A cysteine, followed in the chain by a proline and a phenylalanine, marked the site on the DUF427 domain-containing protein against which a nanobody (VHH) was modelled. None of the binders described here was made or assayed, and all structures and binding effects were predicted.

Target sequence: MTKGHRITVEQGTEHVRAIHNGKVLADSTRPLVLRETGLPPRYYLPPEDVHVDLLTPSDTSTHCPFKGDASYWSLPDAPDLVWAYPDPKPEVAEIKDHFCFYEVETVTEA

Starting nanobody: EVQLVESGGGLVQPGGSLRLSCAASGFTISERYVSWVRQAPGKGLEWIGRISSDGRTYYNPSLKSLVTISRDNSKNTLYLQMNSLRAEDTATYYCATGDGDTPDDYLAYWGQGTTVTVSS

Backbone model:
Amino acid sequence: MTKGHRITVEQGTEHVRAIHNGKVLADSTRPLVLRETGLPPRYYLPPEDVHVDLLTPSDTSTHCPFKGDASYWSLPDAPDLVWAYPDPKPEVAEIKDHFCFYEVETVTEA
Amino acid sequence: EVQLVESGGGLVQPGGSLRLSCAASGFTISERYVSWVRQAPGKGLEWIGRISSDGRTYYNPSLKSLVTISRDNSKNTLYLQMNSLRAEDTATYYCATGDGDTPDDYLAYWGQGTTVTVSS
């Protein structure tokens, strides 16, 4: 059975952080929220909110027929858990050069 | 040809438990990320979780306490164990996979689904 495939990108309103081994790798109040058929929402973070110097570039590259070619970054014990689309397909152009971490946490203001 | 066939659906009372199966053919289930997704009547698709090629499981945080994903590589079969079922868990349950085993996945191949009805 074939399911239709849809992707939407919208400006998120949550404060999110990516933390690994106690280090803050990204901290953003401006995540883009990507929703894709059958998948959980993904947060794409502006590059200025990401500590790229703490990430290790990877030789891994993948092709998504819907989003384009992804480039990957690794953490010391977590290969390829960060990715970005430097030249995304037109339907998702908004995510250009935004970083997606496999897991992020939502920050609740006190 | 990649095929996924779900089974094990049926009628169950609230509070009950059910285990769904997904028999895979045309690929080796331990070589890809494979996901469970559900669709309640009149609603959109809701991702439940996945198992990665190395056997790690990942879950929708809102469902994590209610579901367990496992697989039996000798039978090329994925399982979804569901506990403490509620009326809102009434849905068609699908397994789905893409072409690769990287964290940025997409779901290209779907089963036909198996229906679970939670009703007293």

Residues were numbered sequentially along each chain, without an antibody numbering scheme. In the starting model, the binder's CDR3 placed Y106 against target C64, P65 and F66, and paired D104 with target K67. From CDR2, R50 and Y58 met target Y102, while framework residues covered the target loop from G38 to P40. Each variant was compared with its parent sequence, the best design at that point.

## Variant 1: P103K

Predicted affinity rose with P103K in CDR3, and this variant became the parent sequence. The proline had rested against target L81, W83 and Y102. Lysine kept both aromatic contacts and added a hydrogen bond to the backbone of target P79, while binder W110 gained a backbone hydrogen bond with target M1. A long chain with a polar tip may have suited a surface offering both rings and exposed backbone.

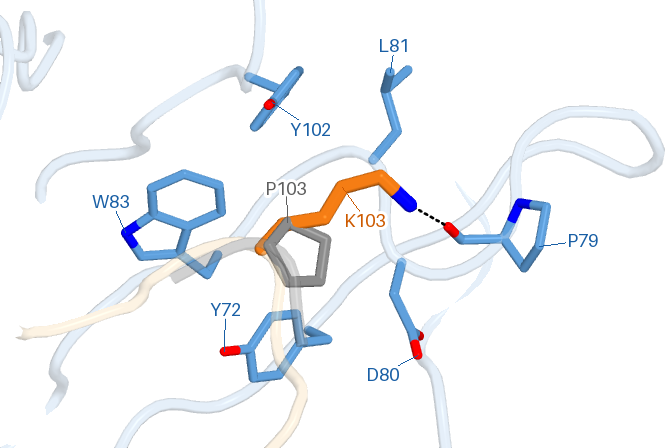
P103K, with the old side chain in gray, the new one in orange, and target residues including P79, W83 and Y102 in blue. In every panel, a dashed line is a polar contact in that particular model; some don't hold up in repeat predictions, and the text doesn't count them.

## Variant 2: D104I

D104I scored far below the parent sequence. This CDR3 aspartate had formed a salt bridge with target K67 and hydrogen bonds with target W83 and Y85. An isoleucine side chain can make neither kind of interaction, which probably explained why no reliable complex emerged.

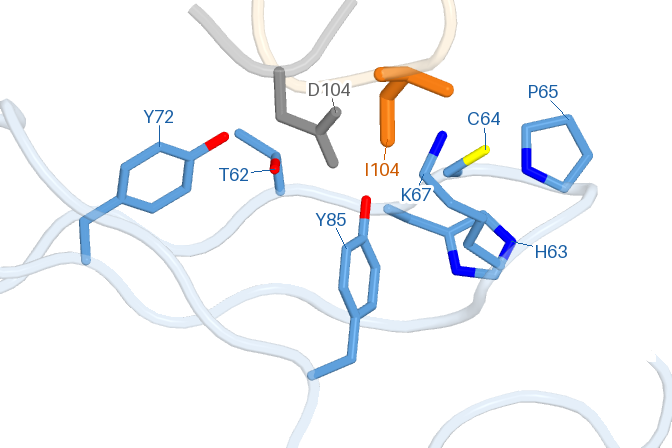
D104I laid onto the parent's pose, near target C64, K67 and Y85.

## Variant 3: D104M

D104M was strongly disfavored by the calculation, and the binder could not be placed with confidence. Methionine is unbranched and more flexible than isoleucine, yet equally unable to pair with target K67. Together, the two results pointed to the missing carboxylate more than to an awkward shape.

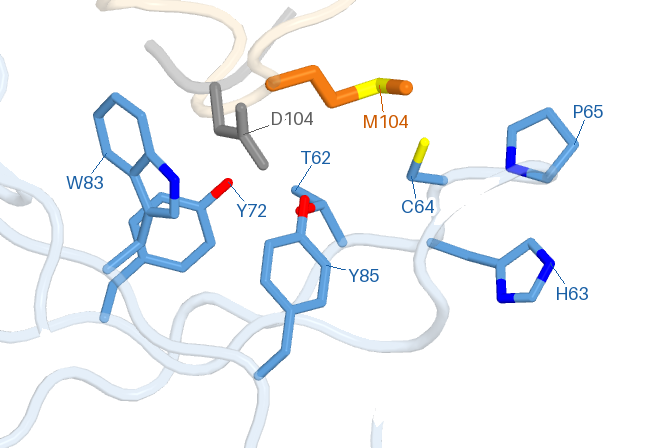
D104M with target C64, W83 and Y85.

## Variant 4: K103F+Y106G

The CDR3 pair K103F+Y106G was predicted to be severely damaging and gave no dependable binding geometry. Phenylalanine lacked the amine that had reached the backbone of target P79, and glycine removed the ring that had covered target C64, P65 and F66. Either loss could have been responsible.

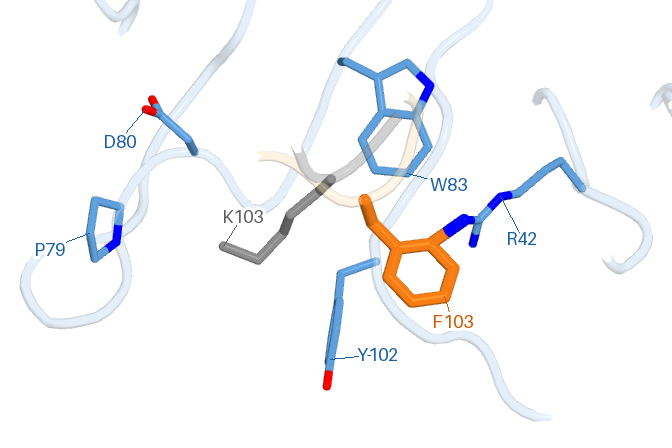
K103F with target P79, W83 and Y102.

## Variant 5: K103D

With K103D, predicted affinity fell sharply and the binder's position became uncertain. Aspartate offers little aliphatic surface to target W83, and its side chain cannot donate a hydrogen bond to target P79. Since proline had been accommodated without that bond, the negative charge, near target D80, was a plausible cause.

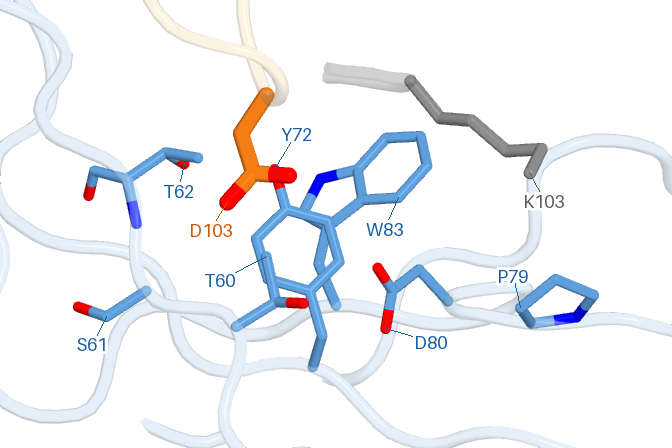
K103D superimposed on the parent's pose, beside target P79, D80 and W83.

## Variant 6: D105Y

The D105Y variant was predicted to bind more tightly and replaced the parent sequence. The CDR3 aspartate had only grazed target E36, L39, R42 and K67, whereas tyrosine settled against target Y102. Exchanging a poorly engaged charge for aromatic contact probably supplied the gain. Binder K103 meanwhile left target P79 and Y102 for target Y72, so its earlier hydrogen bond appeared dispensable.

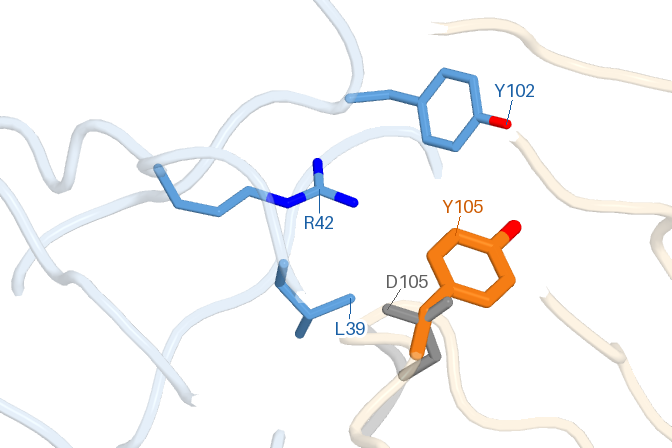
D105Y with target L39, R42 and Y102.

## Variant 7: Y58W+K103L

Y58W+K103L scored far below the parent sequence, with no trustworthy model of the complex. In CDR2, Y58 had touched and hydrogen-bonded to target Y102, while in CDR3, K103 had lain against target Y72 and W83. The effect of the larger ring could not be separated here from that of the shorter, uncharged leucine.

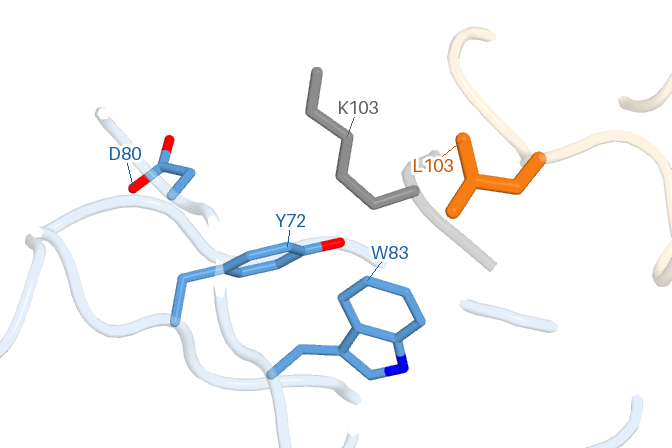
K103L laid onto the parent's pose, with target Y72, D80 and W83.

## Variant 8: T102H+K103L

The calculation heavily disfavored T102H+K103L and found no convincing arrangement of the two chains. Binder T102 had contacted target T62, where histidine would need more room. The recurrence of K103L cast suspicion on the leucine, which may have fitted target Y72 and W83 less well than lysine, although it was not tried alone.

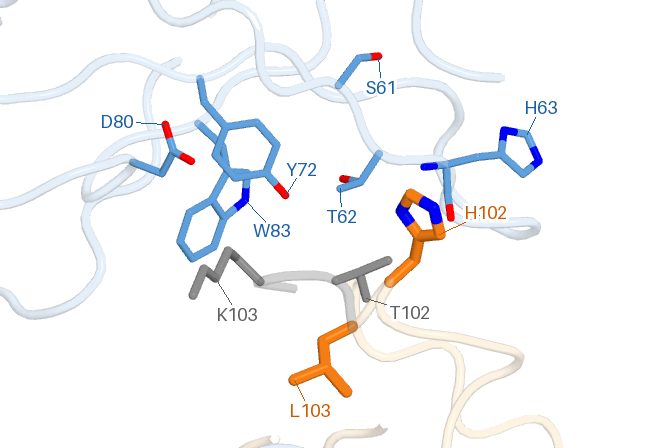
T102H+K103L overlaid on the parent's pose, near target T62, Y72 and W83.

## Variant 9: R50E

R50E, a charge reversal in CDR2, was predicted to bind more weakly. The arginine had sat close to target R42, so glutamate might have been expected to relieve repulsion, and it preserved the hydrogen bond to target Y102. However, binder K103, D104 and Y105 lost their packing against target Y72, K67 and Y102, respectively. This loosening of CDR3 may have outweighed new contacts made by binder Y33, Y58 and T102.

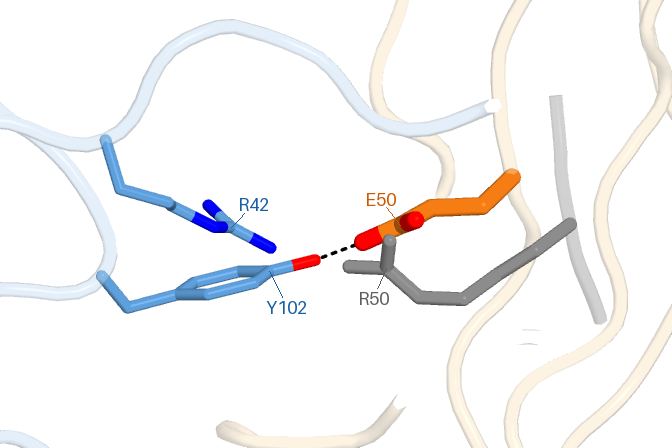
R50E with target R42 and Y102.

## Variant 10: Y106W

Predicted affinity dropped steeply with Y106W in CDR3. Tyrosine had fitted against target C64, P65 and F66, but tryptophan yielded no reliable pose. Aromatic character alone was apparently insufficient, perhaps because the indole was too large or lacked the hydroxyl.

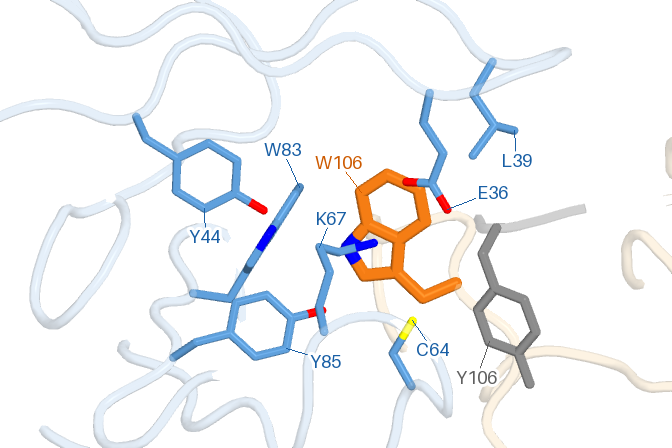
Y106W among target E36, C64, K67 and W83.

## Variant 11: Y106N

Y106N was predicted to be highly damaging, leaving the binding mode unresolved. Asparagine can form hydrogen bonds but has no broad ring face to lay over target P65 and F66. This largely nonpolar patch seemed poorly served by a small polar side chain.

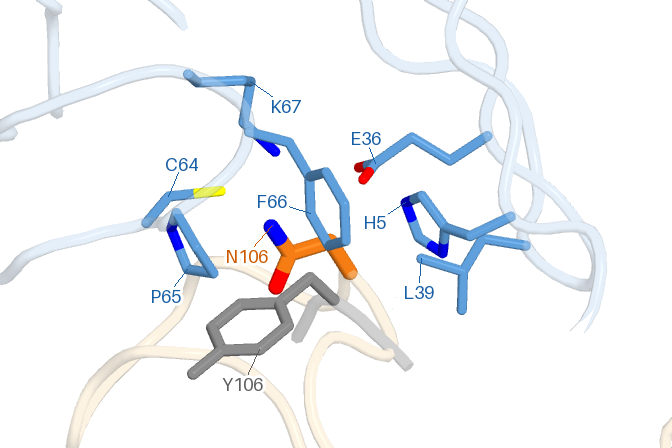
Y106N with target C64, P65, F66 and K67.

## Variant 12: R50Y

R50Y in CDR2 scored far below the parent sequence and could not be positioned reliably. Like glutamate, tyrosine removed the positive charge near target R42 without benefit. The length and flexibility of arginine may have let it reach target Y102 in a way that a rigid ring could not.

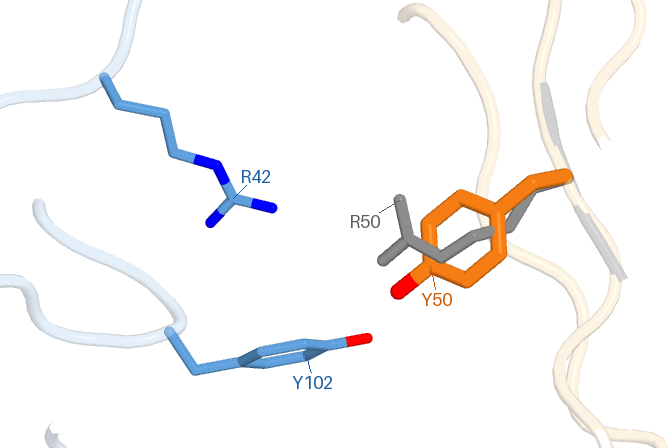
R50Y laid onto the parent's pose, beside target R42 and Y102.

## Variant 13: D99F

The CDR3 substitution D99F was strongly disfavored, and no credible complex was obtained. The aspartate had made only glancing contact with target P65, so the contacts did not explain the result. An effect on the conformation of the loop remained possible.

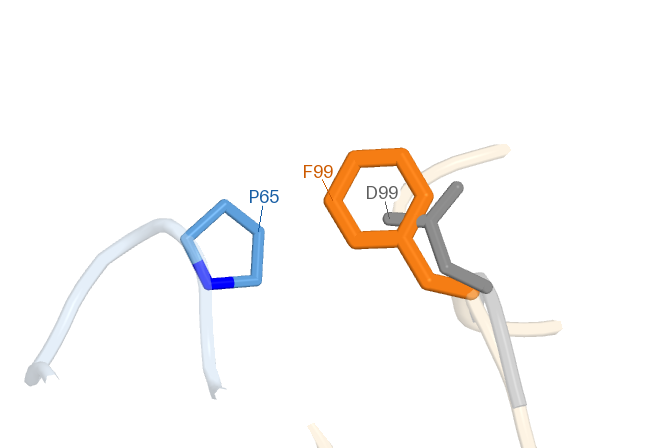
D99F superimposed on the parent's pose, near target P65.

## Variant 14: S52E+T102S

S52E+T102S was predicted to be advantageous, and both substitutions were carried forward. In CDR2, S52 had lacked a consistent partner, whereas the longer glutamate reached target Y102 with a hydrogen bond. In CDR3, serine loosened the threonine's contact with target T62, and binder D104 came close to the like charge of target E36. The new hydrogen bond offered a possible explanation, but neither substitution was isolated.

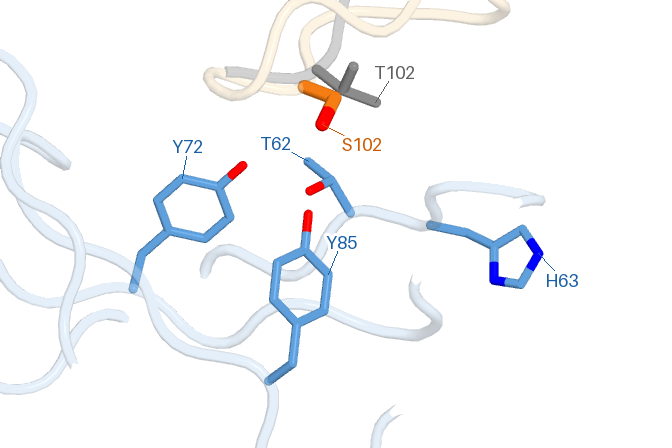
T102S with target T62, H63, Y72 and Y85.

## Variant 15: Y105F

Y105F left predicted affinity essentially unchanged, and the parent sequence was retained. Phenylalanine lay against target Y102 as tyrosine had, suggesting that the ring did the work at this CDR3 position and that the hydroxyl added little.

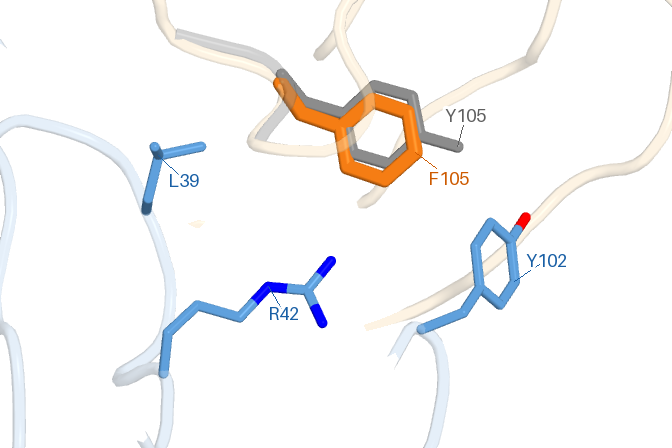
Y105F with target L39, R42 and Y102.

## Variant 16: Y58W

Y58W was predicted to be tolerated, scoring about level with the parent sequence, and was not adopted. Tryptophan kept the CDR2 contact with target Y102, hydrogen-bonded to it and extended to target E103. Binder R50 lost its own hydrogen bond to target Y102, possibly cancelling the gain. This result further implicated K103L in variant 7, although the parent sequence had since changed.

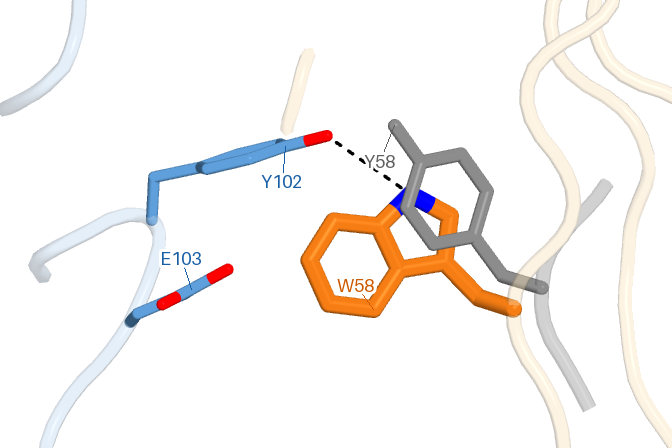
Y58W with target Y102 and E103.

## Variant 17: Y106K

The Y106K variant was predicted to bind far more weakly and had no well-defined pose. Lysine replaced the flat ring on target C64, P65 and F66 with a flexible, charged chain. Lost packing was a likely cause, perhaps compounded by the nearby charge of target K67.

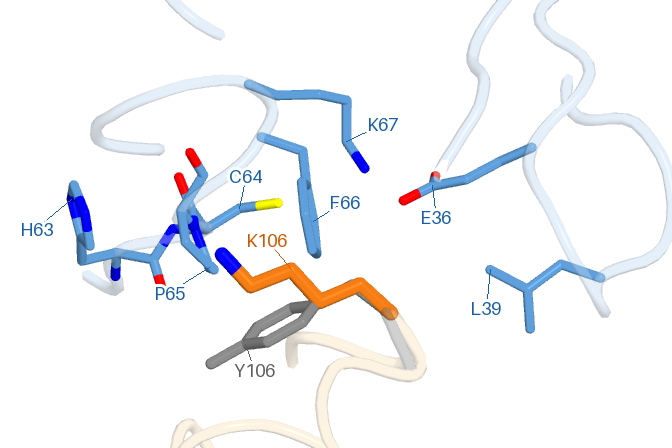
Y106K overlaid on the parent's pose, with target C64, P65, F66 and K67.

## Variant 18: D101R+Y106H

D101R+Y106H, both in CDR3, scored far below the parent sequence, and the binder adopted a different pose. D101 had scarcely met target T62, whereas arginine contacted target Y102 and hydrogen-bonded to the backbone of target P79. Histidine abandoned the target's C64 to F66 patch, hydrogen-bonding to target Y72 and lying against target W83 and Y102. These new contacts evidently did not compensate for the original arrangement, though which substitution drove the move was unclear.

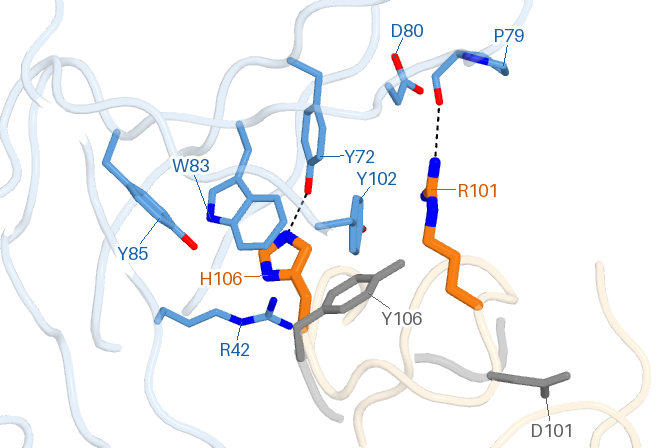
D101R+Y106H, with the old binder laid onto the new pose, near target Y72, P79, W83 and Y102.

## Variant 19: K103M+Y105M

A large fall in predicted affinity accompanied K103M+Y105M in CDR3. Binder M103 still lay against target Y72 and W83 and also reached target Y102, but its backbone hydrogen bond switched from target Y72 to R42. Binder M105 merely brushed target Y102, where the tyrosine had packed. Loss of the charge, the ring or both may have accounted for the decline.

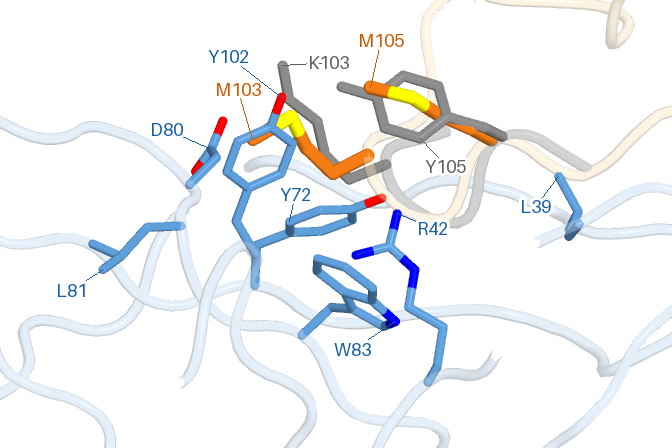
K103M+Y105M with target R42, Y72, W83 and Y102.

## The resulting design

The best design was variant 14, which carried S52E+T102S+P103K+D105Y relative to the starting nanobody. It scored far above that starting point, and its interface was predicted with confidence.

Final sequence: EVQLVESGGGLVQPGGSLRLSCAASGFTISERYVSWVRQAPGKGLEWIGRIESDGRTYYNPSLKSLVTISRDNSKNTLYLQMNSLRAEDTATYYCATGDGDSKDYYLAYWGQGTTVTVSS

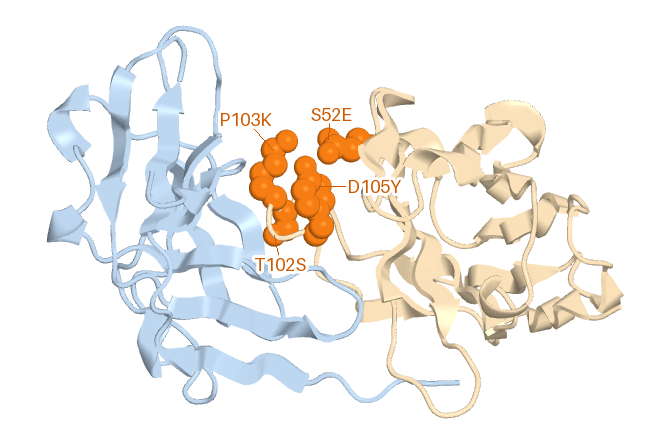
The final complex, with the target in pale blue, the binder in pale orange, and the side chains that differ from the start as orange spheres.

The predictions favored a binder anchored by D104 and Y106 of CDR3. Aspartate at 104 supplied a salt bridge to target K67 and a hydrogen bond to target Y85, while tyrosine at 106 covered target C64, P65 and F66. Beside them, the calculation preferred lysine at 103, lying along target Y72 and W83, and either tyrosine or phenylalanine at 105, against target Y102. CDR2 converged on the same target tyrosine, with hydrogen bonds from R50 and E52 and an aromatic ring, tyrosine or tryptophan, at 58. The binder's hydrophobic V37, L45, W47, L107 and W110 surrounded the target loop at G38, but were never varied.

The calculation disfavored hydrophobic replacements at binder position 104, every alternative tried at 106, aspartate at 103, and glutamate or tyrosine at 50. Nonpolar residues in place of K103 also fared badly, although only in paired substitutions. The predictions further favored keeping D99 over a bulky phenylalanine, even though that aspartate hardly met the target.